# Fitting a nanobody to a plasmid stabilization protein

A leucine on a helix lies at the heart of this binding site, a greasy spot with charged neighbours and a strand nearby. It belongs to our target, a plasmid stabilization protein from Actinomycetes. The binder is a nanobody, which reaches the site with its loops CDR1, CDR2 and CDR3.

Target sequence: MTYKVEIARRAAKVVTSLDKPVRRRVLAAIEALADDPRPPGCKKLAGADNAWRVRAAKDYRIVYEIHDQVLLVTVIDVGHRREIYR

Starting nanobody: QVQLVESGGGSVQAGGSLRLSCAASGNTLTLLYMGWFRQGPGKEREGVASIFPFDGRTYYTDSVKGRFTISQDNAKNTIYLQMNSLKPEDTAMYFCAGSRVWPKGGLPVEPYQYWGRGTQVTVSS

Backbone model:
């Protein structure tokens, strides 16, 4: 079962600003969510209704929503773990 | 709320070159793929070339490899298709398209949501 993946403007801005090696790893992690939106190491964020996160490139996190009814993942934020909300 | 405007089409003799431009406006930062598609007389619309702007990955249909080059100018939100060594079989209406979702492979038509009006390319022998 394959999900479509889209990206919010805020997250897209971060991706365009990343150094190429980090960007490659972040993009790969985002693309993997299409095949498995709940991969090993994902975490549902406390205090949010529908927010999940995965790690990428060691120090970066991808925050996303899962919409199972329409098979859609929306990446809502990308950032360094010290600069992004849990 | 993305608008795509093609330009650069026209008539050339076989062996000639044309450069197509597609200017994107509106909420373009979240376009994940942009590409060129074409539809010849009596044929279905087919993918010609596409680009993934985040890392510059490109895809080409086999019949244009080595002759056509897709490129981007992110400062102007514009993609280009440089078409060299044109053949009569390249004659078609050429469309610019964009997708907000991750399409696998880059050339299938289905994921593309935004389309320009098209620009005609005619290659005479």
């Amino acid at each position: 079962m394959t999900y479509k993946v889209e990206i919010a403007r805020r997250a897209a801005k971060v991706v365009t600003s990343l150094d190429k090696p980090v960007r490659r790893r972040v993009l790969a992690a985002i693309e993997a969510l299409a095949d498995d939106p709940r991969p090993p190491g994902c975490k549902k964020l406390a205090g949010a209704d529908n927010a999940w996160r995965v790690r990428a490139a060691k120090d970066y996190r991808i925050v996303y929503e899962i919409h199972d009814q329409v098979l859609l993942v929306t990446v809502i934020d990308v950032g360094h773990r010290r600069e992004i909300y849990r | 709320q993305v608008q795509l405007v093609e330009s650069g089409g026209g008539s050339v003799q076989a062996g000639g070159s044309l450069r197509l431009s597609c200017a994107a406006s509106g909420n373009t930062l979240t376009l994940l793929y942009m590409g060129w598609f074409r539809q010849g007389p009596g044929k279905e619309r087919e993918g010609v070339a596409s680009i993934f702007p985040f890392d510059g990955r490109t895809y080409y249909t086999d019949s244009v490899k080595g002759r056509f080059t897709i490129s981007q100018d992110n400062a102007k939100n514009t993609i280009y298709l440089q078409m060299n060594s044109l053949k009569p079989e390249d004659t078609a209406m050429y469309f610019c398209a964009g997708s907000r979702v991750w399409p696998k492979g880059g050339l299938p038509v289905e994921p593309y949501q935004y389309w320009g009006r098209g620009t005609q390319v005619t290659v005479s022998s």

Every structure and outcome here is computed, with nothing measured in a lab. Numbering runs sequentially along each chain and follows no antibody scheme. All replacements are in the nanobody, and each mutant is built from and compared with the working design, the best one so far.

## L29Y+F52L+F54Y

In CDR1, L29 rests against target R9, A12 and K13. In CDR2, F52 touches target L27, the central leucine, while F54 covers target I7, A12, V15, T16 and L27. Is it true that L29Y+F52L+F54Y binds about as well as the starting design?

No, it is predicted to bind far worse. It has no reliable placement on the target, so contacts cannot tell us which replacement is responsible.

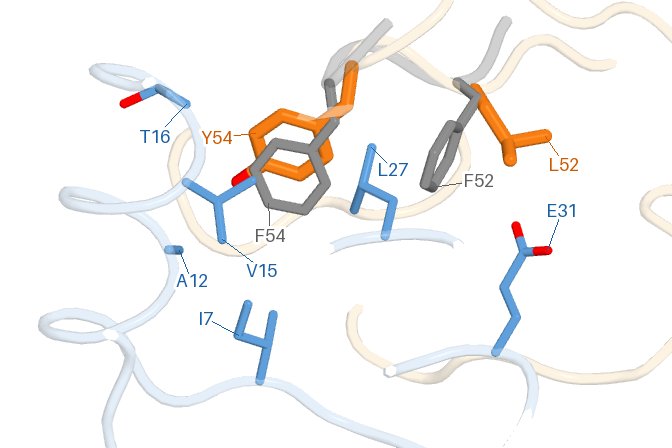
F54Y and F52L near target I7, V15, L27 and E31, with old side chains gray, new ones orange and target residues blue. In every panel, a dashed line is a polar contact in that particular model; only those that persist from model to model count as bonds in the text.

## F54Y

Now F54 alone changes, gaining a hydroxyl on the ring that spans the patch between target I7 and L27. Is F54Y harmful or helpful to the complex?

It is predicted to help, and it enters the working design. Y54 keeps target I7, V15, T16 and L27, gives up A12, and hydrogen-bonds through its backbone to target R23. The hydroxyl does not make that bond, so the benefit may come from how the loop settles. The earlier loss presumably involved L29Y, F52L or both.

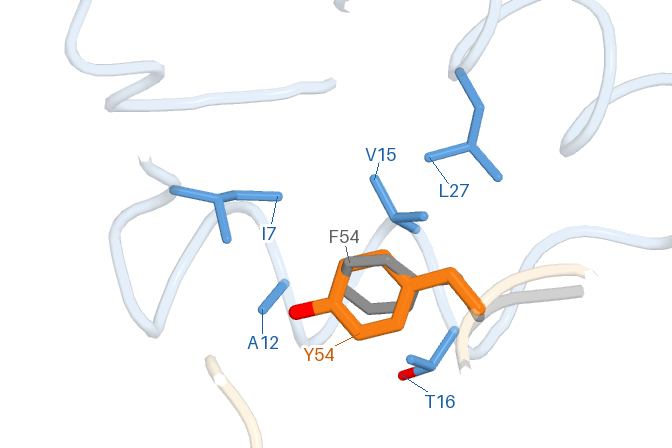
F54Y among target I7, A12, V15, T16 and L27.

## F52G+R57Y+E110F

The binder's F52 leans on target L27, while R57 in CDR2 and E110 in CDR3 form salt bridges with target E31 and K4, respectively. How does F52G+R57Y+E110F alter the interaction?

The predicted interaction is greatly diminished, and no trustworthy arrangement emerges. Removing a ring and both complementary charges is a plausible cause, though their shares cannot be separated.

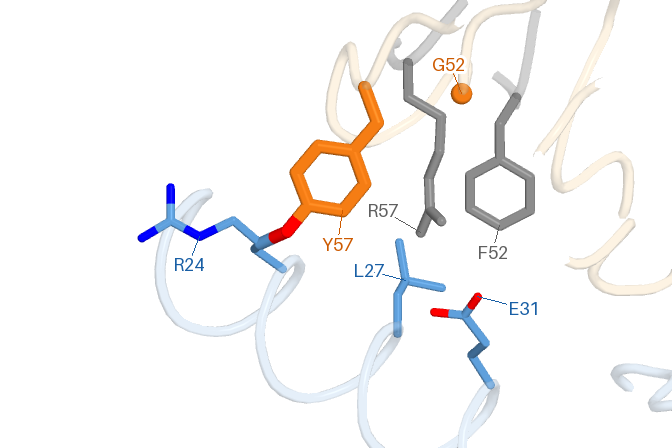
R57Y and F52G beside target R24, L27 and E31.

## T30N+R57K+E110D

T30 in CDR1 sits against target I7 and R9. The other replacements preserve the charges that face target E31 and K4. Is T30N+R57K+E110D better than the working design, worse, or the same?

It is far worse in the prediction, with its position on the target uncertain. Charge alone may not suffice: lysine lacks arginine's broad hydrogen-bonding tip, and aspartate is shorter than glutamate. Losing threonine's compact, branched shape could equally be the cause.

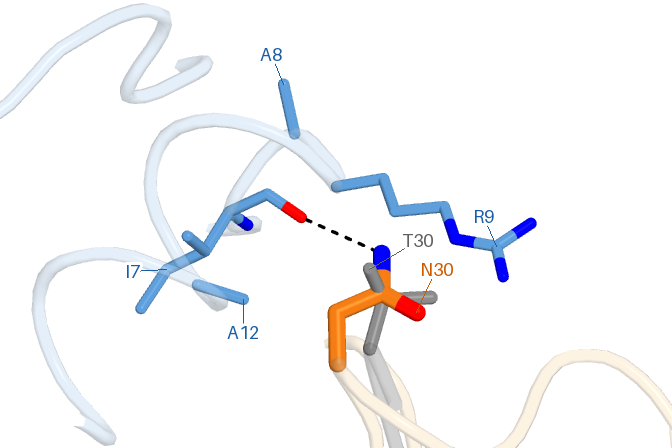
T30N beside target I7, A8, R9 and A12.

## T30S+Y54G+D55E

The binder's T30 touches target I7 and R9, Y54 covers the patch around target V15, and D55 lies against target L27. Does T30S+Y54G+D55E damage binding?

It does: predicted binding suffers badly, and the mutant finds no convincing fit. Glycine removes the whole ring and loosens the loop, making Y54G the natural suspect, although it is not tested alone.

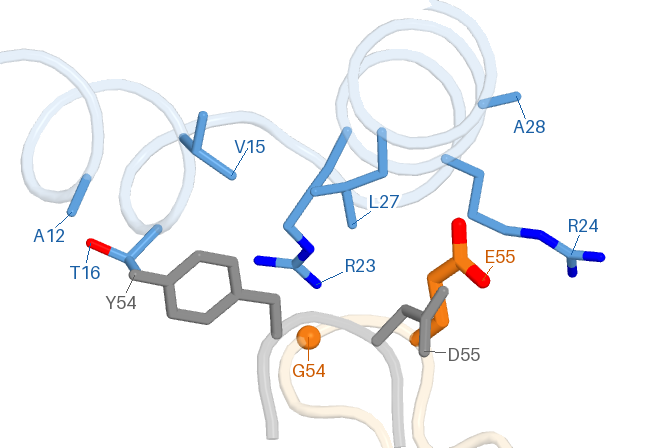
Y54G and D55E, laid onto the earlier design's pose, near target V15, T16, R23 and L27.

## P111E

P111 in CDR3 has no lasting contact with the target. Where does P111E, which adds a negative charge, stand relative to the working design?

It falls behind in predicted binding. E111 gains a salt bridge with target K4, but the binder's Y54 loses touch with target I7. An exposed salt bridge often earns little, perhaps too little here to pay for removing a proline that restrains the loop.

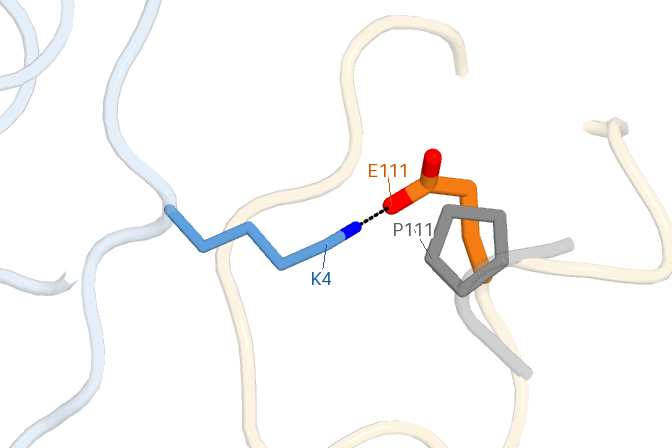
P111E beside target K4.

## T30W+Y54D+W102I

W102 in CDR3 lies against target V5, L27, I30 and E31, and its backbone hydrogen-bonds to that of V5. The binder's T30 and Y54 both touch target I7, with Y54 extending to L27. True or false: does T30W+Y54D+W102I roughly match the working design?

False; predicted binding is far weaker, with no dependable structure for the complex. Likely burdens include crowding at position 30, a charge on a largely nonpolar patch, and the loss of tryptophan's broad face at 102.

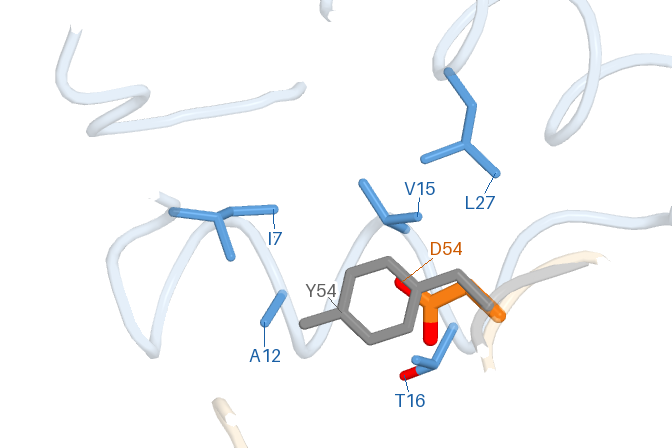
Y54D, laid onto the earlier design's pose, among target I7, A12, V15, T16 and L27.

## T30Q+Y54W+R57N

Here the binder's T30, beside target I7 and R9, and Y54, over target V15 and L27, both grow. R57, the partner of target E31, becomes neutral. Does T30Q+Y54W+R57N help or harm?

It does great harm to the modelled complex. Q30 hydrogen-bonds to the backbone of target I7 and touches A8 and R9. W54 retains tyrosine's contacts and adds target A12, and the binder's V101 gains target V5. N57, however, holds nothing steadily. The lost salt bridge may outweigh these additions, or the larger side chains may fit with strain.

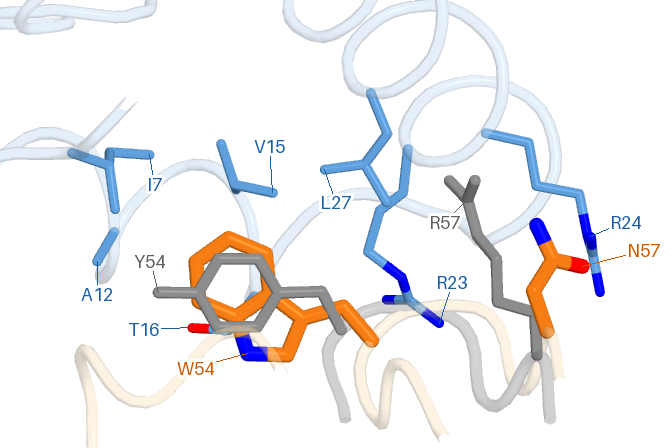
Y54W and R57N near target I7, A12, V15, R23 and L27.

## L29D

The binder's L29 nestles among target R9, A12 and K13, a positively charged neighbourhood. What does L29D do to the interaction?

It sharply weakens the predicted interaction. D29 forms a salt bridge with target R9 but leaves A12 and K13, and the binder's Y54 slips off target I7. Arginine and lysine have long hydrocarbon stems, and covering these and the alanine with leucine appears to be worth more than pairing a charge.

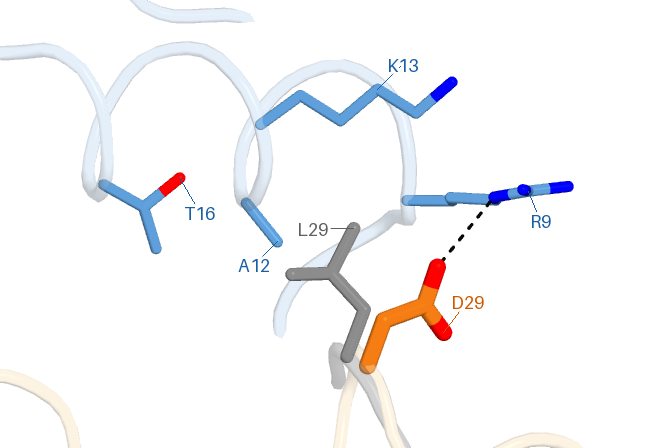
L29D among target R9, A12, K13 and T16.

## F52Y+Y54F+R100K

The binder's F52 and Y54 share target L27, while R100 in CDR3 only grazes target V5 and E6. Does F52Y+Y54F+R100K come out better, worse or the same?

Its computed binding is much worse. Y52 keeps target L27 and adds a hydrogen bond to E31, K100 remains marginal, and F54 lacks the contact with target I7. F54 still makes the backbone bond to target R23, so that bond does not require tyrosine. Undoing F54Y probably contributes, but the contacts do not explain so large a drop.

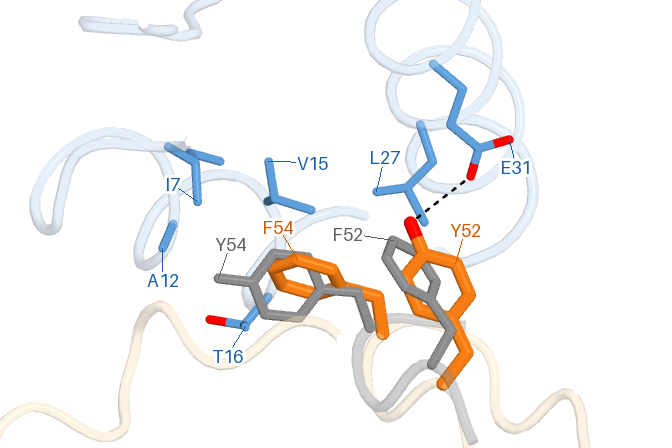
Y54F and F52Y near target I7, V15, T16, L27 and E31.

## R100Q

This time the binder's R100, with its faint touch on target V5 and E6, is replaced alone. Does R100Q hurt binding?

Yes, predicted binding suffers. Q100 brushes the same residues, while the binder's Y54 loses target I7. The arginine may support the shape of the loops, since its own contacts offer no explanation.

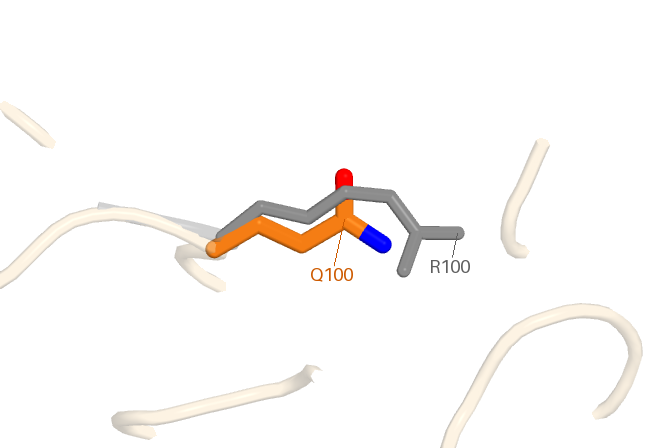
R100Q, with no target residue close enough to be drawn.

## Y33F+P103F+P111E

Y33 in CDR1 and P103 and P111 in CDR3 all lack a persistent target contact. Where does Y33F+P103F+P111E rank against the working design?

It ranks ahead in predicted binding, and all three replacements are carried forward. E111 lies against target K4 and forms a salt bridge with it, while neither new phenylalanine makes steady contact. The binder's W102 trades target L27 and I30 for A34, and its D55 comes near the like charge of target E31.

P111E alone was unfavorable, so the gain seems to need at least one of its companions. Removing both prolines may let CDR3 settle differently.

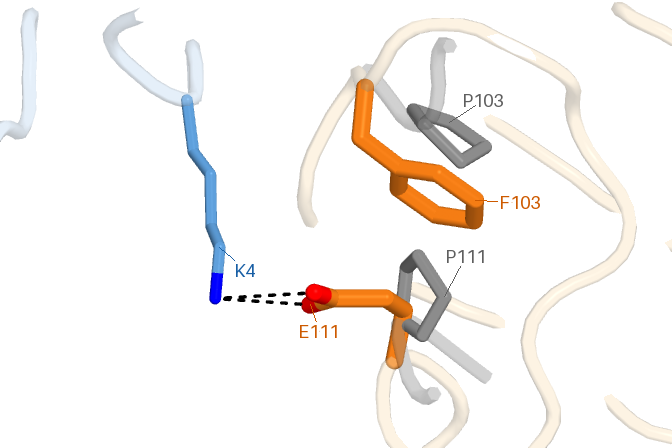
P111E and P103F with target K4.

## V101I

V101 in CDR3 presses against K4 on the target's strand, and isoleucine adds just one carbon. Is it true that V101I and the working design bind about equally?

No, the mutant is expected to bind far worse and cannot be placed with confidence. Space may be tight here, so that extra bulk disturbs the neighbouring backbone bond between binder W102 and target V5.

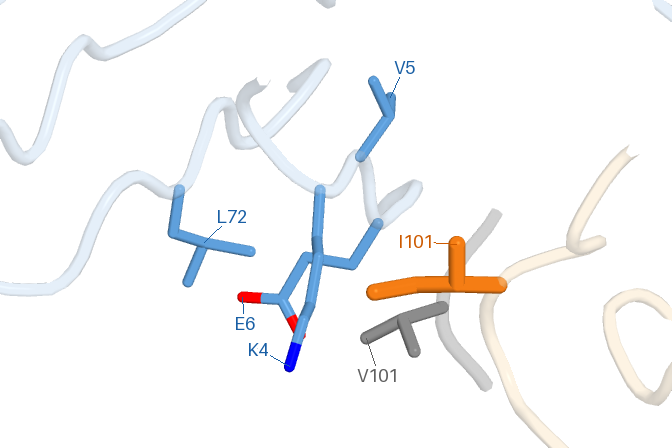
V101I, laid onto the earlier design's pose, near target K4, V5, E6 and L72.

## K104R+G105R+P108A

The binder's K104 initially paired with target D35, but in the working design it has no stable target contact, nor do G105 and P108. Is K104R+G105R+P108A harmful or helpful?

It is helpful in the prediction, and this mutant becomes the working design. R104 skims target M1, while R105 and A108 have no steady partner. Elsewhere, binder V101 gains target E6, and W102 gains target M1 and L27 while leaving A34. Binder D55 is no longer close to target E31, though binder N27 loses its hydrogen bond to target R9. The benefit looks indirect, perhaps a reseating of CDR3, and no single replacement can claim it.

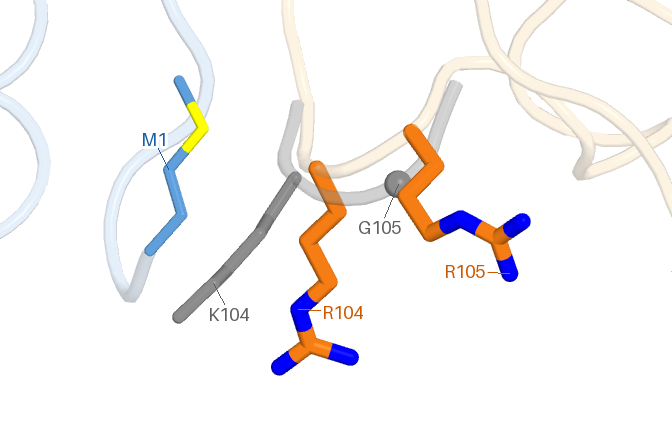
K104R and G105R near target M1.

## R100G

The binder's R100 still makes only glancing contact with target V5 and E6. How does removing its side chain with R100G change the interaction?

The modelled interaction is greatly weakened. G100 grazes the same residues and binder N27 regains its bond to target R9, but binder T30 loses target I7. As with glutamine, a contact in another loop disappears, which suggests a structural role for arginine.

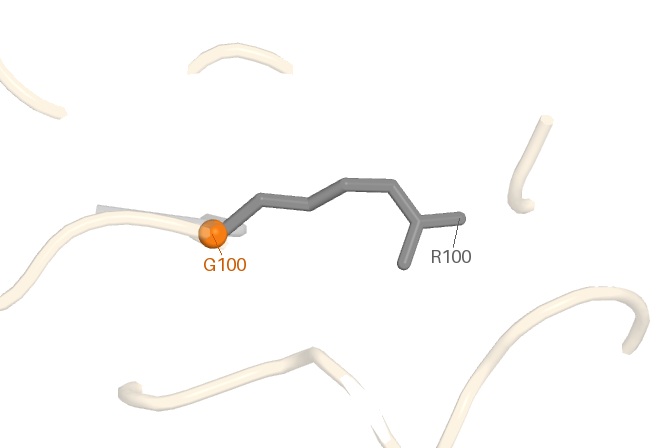
R100G, with no target residue near enough to appear.

## T30P+V101T+R104N

The binder's T30 meets target I7 and R9, V101 meets target K4 and E6, and R104 just reaches target M1. Is T30P+V101T+R104N better, worse or no different?

It is predicted to be far worse. P30 keeps only target R9, T101 keeps valine's contacts, and N104 has no steady partner. Binder L29, L32 and W102 lose target A12, E6 and M1, respectively, although Y54 picks up A12. Proline may distort CDR1, and polar threonine may suit the strand less well, but neither effect is isolated.

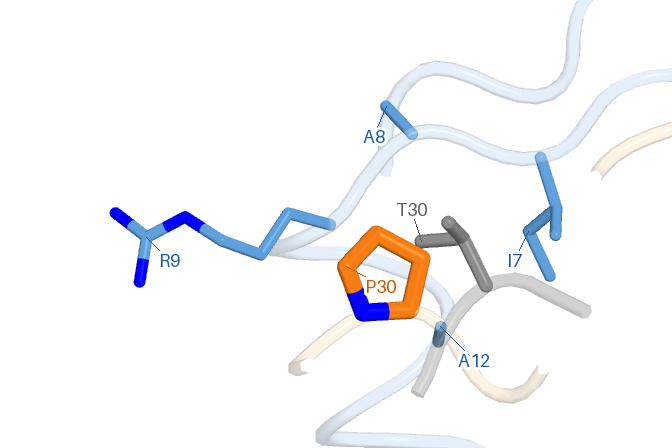
T30P beside target I7, A8, R9 and A12.

## Y54S+W102N+F103Y

The binder's Y54 covers target V15, T16 and L27, and W102 spans target M1, V5, L27, I30 and E31. By now F103 rests on target M1, Y3 and K4. Does Y54S+W102N+F103Y damage binding?

It does, severely, according to the prediction, which leaves the binding arrangement unresolved. Exchanging large rings for small polar groups probably strips away much of the nonpolar interface. The effect of F103Y cannot be read separately.

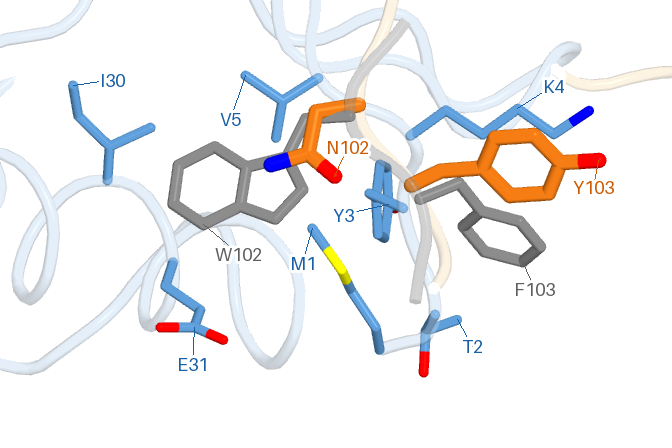
F103Y and W102N, laid onto the earlier design's pose, near target M1, Y3, K4, V5, I30 and E31.

## What this target wants

The best design carries Y33F+F54Y+P103F+K104R+G105R+P108A+P111E. Its interface is modelled with confidence, and it is predicted to bind far better than the start.

Final nanobody: QVQLVESGGGSVQAGGSLRLSCAASGNTLTLLFMGWFRQGPGKEREGVASIFPYDGRTYYTDSVKGRFTISQDNAKNTIYLQMNSLKPEDTAMYFCAGSRVWFRRGLAVEEYQYWGRGTQVTVSS

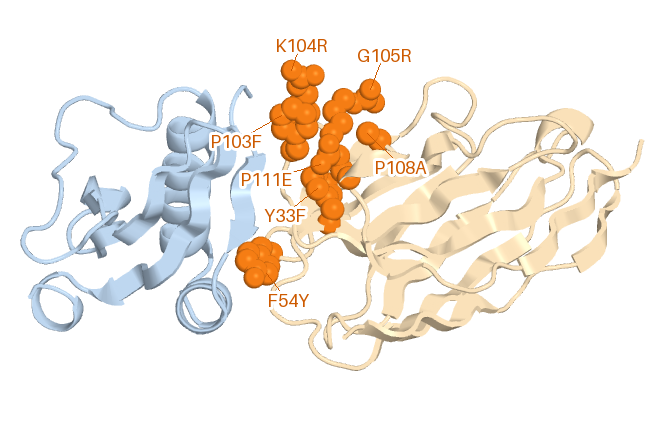
The whole final complex, with the target pale blue, the binder pale orange and side chains that differ from the start as orange spheres.

The predictions favor aromatic side chains around target L27, supplied by binder F52, Y54 and W102, with tyrosine preferred to phenylalanine at 54. Along the target's strand, they favor a compact valine at binder position 101, next to W102's backbone bond to target V5, with F103 covering target M1, Y3 and K4. In CDR1, nonpolar L29 suits the surface around target A12, while small T30 and nonpolar L32 cover target I7.

The favored design also pairs binder R57 with target E31 and binder E111 with target K4, though E111 comes out ahead only alongside Y33F+P103F. It keeps the binder's R100 despite that residue's slight contact.

The predictions argue against an acid at binder position 29, extra bulk at 101, and combinations that strip away the rings or replace T30 or R57. They favor preserving close packing over simply adding a salt bridge, and they leave room for change in the stretch of CDR3 that follows W102.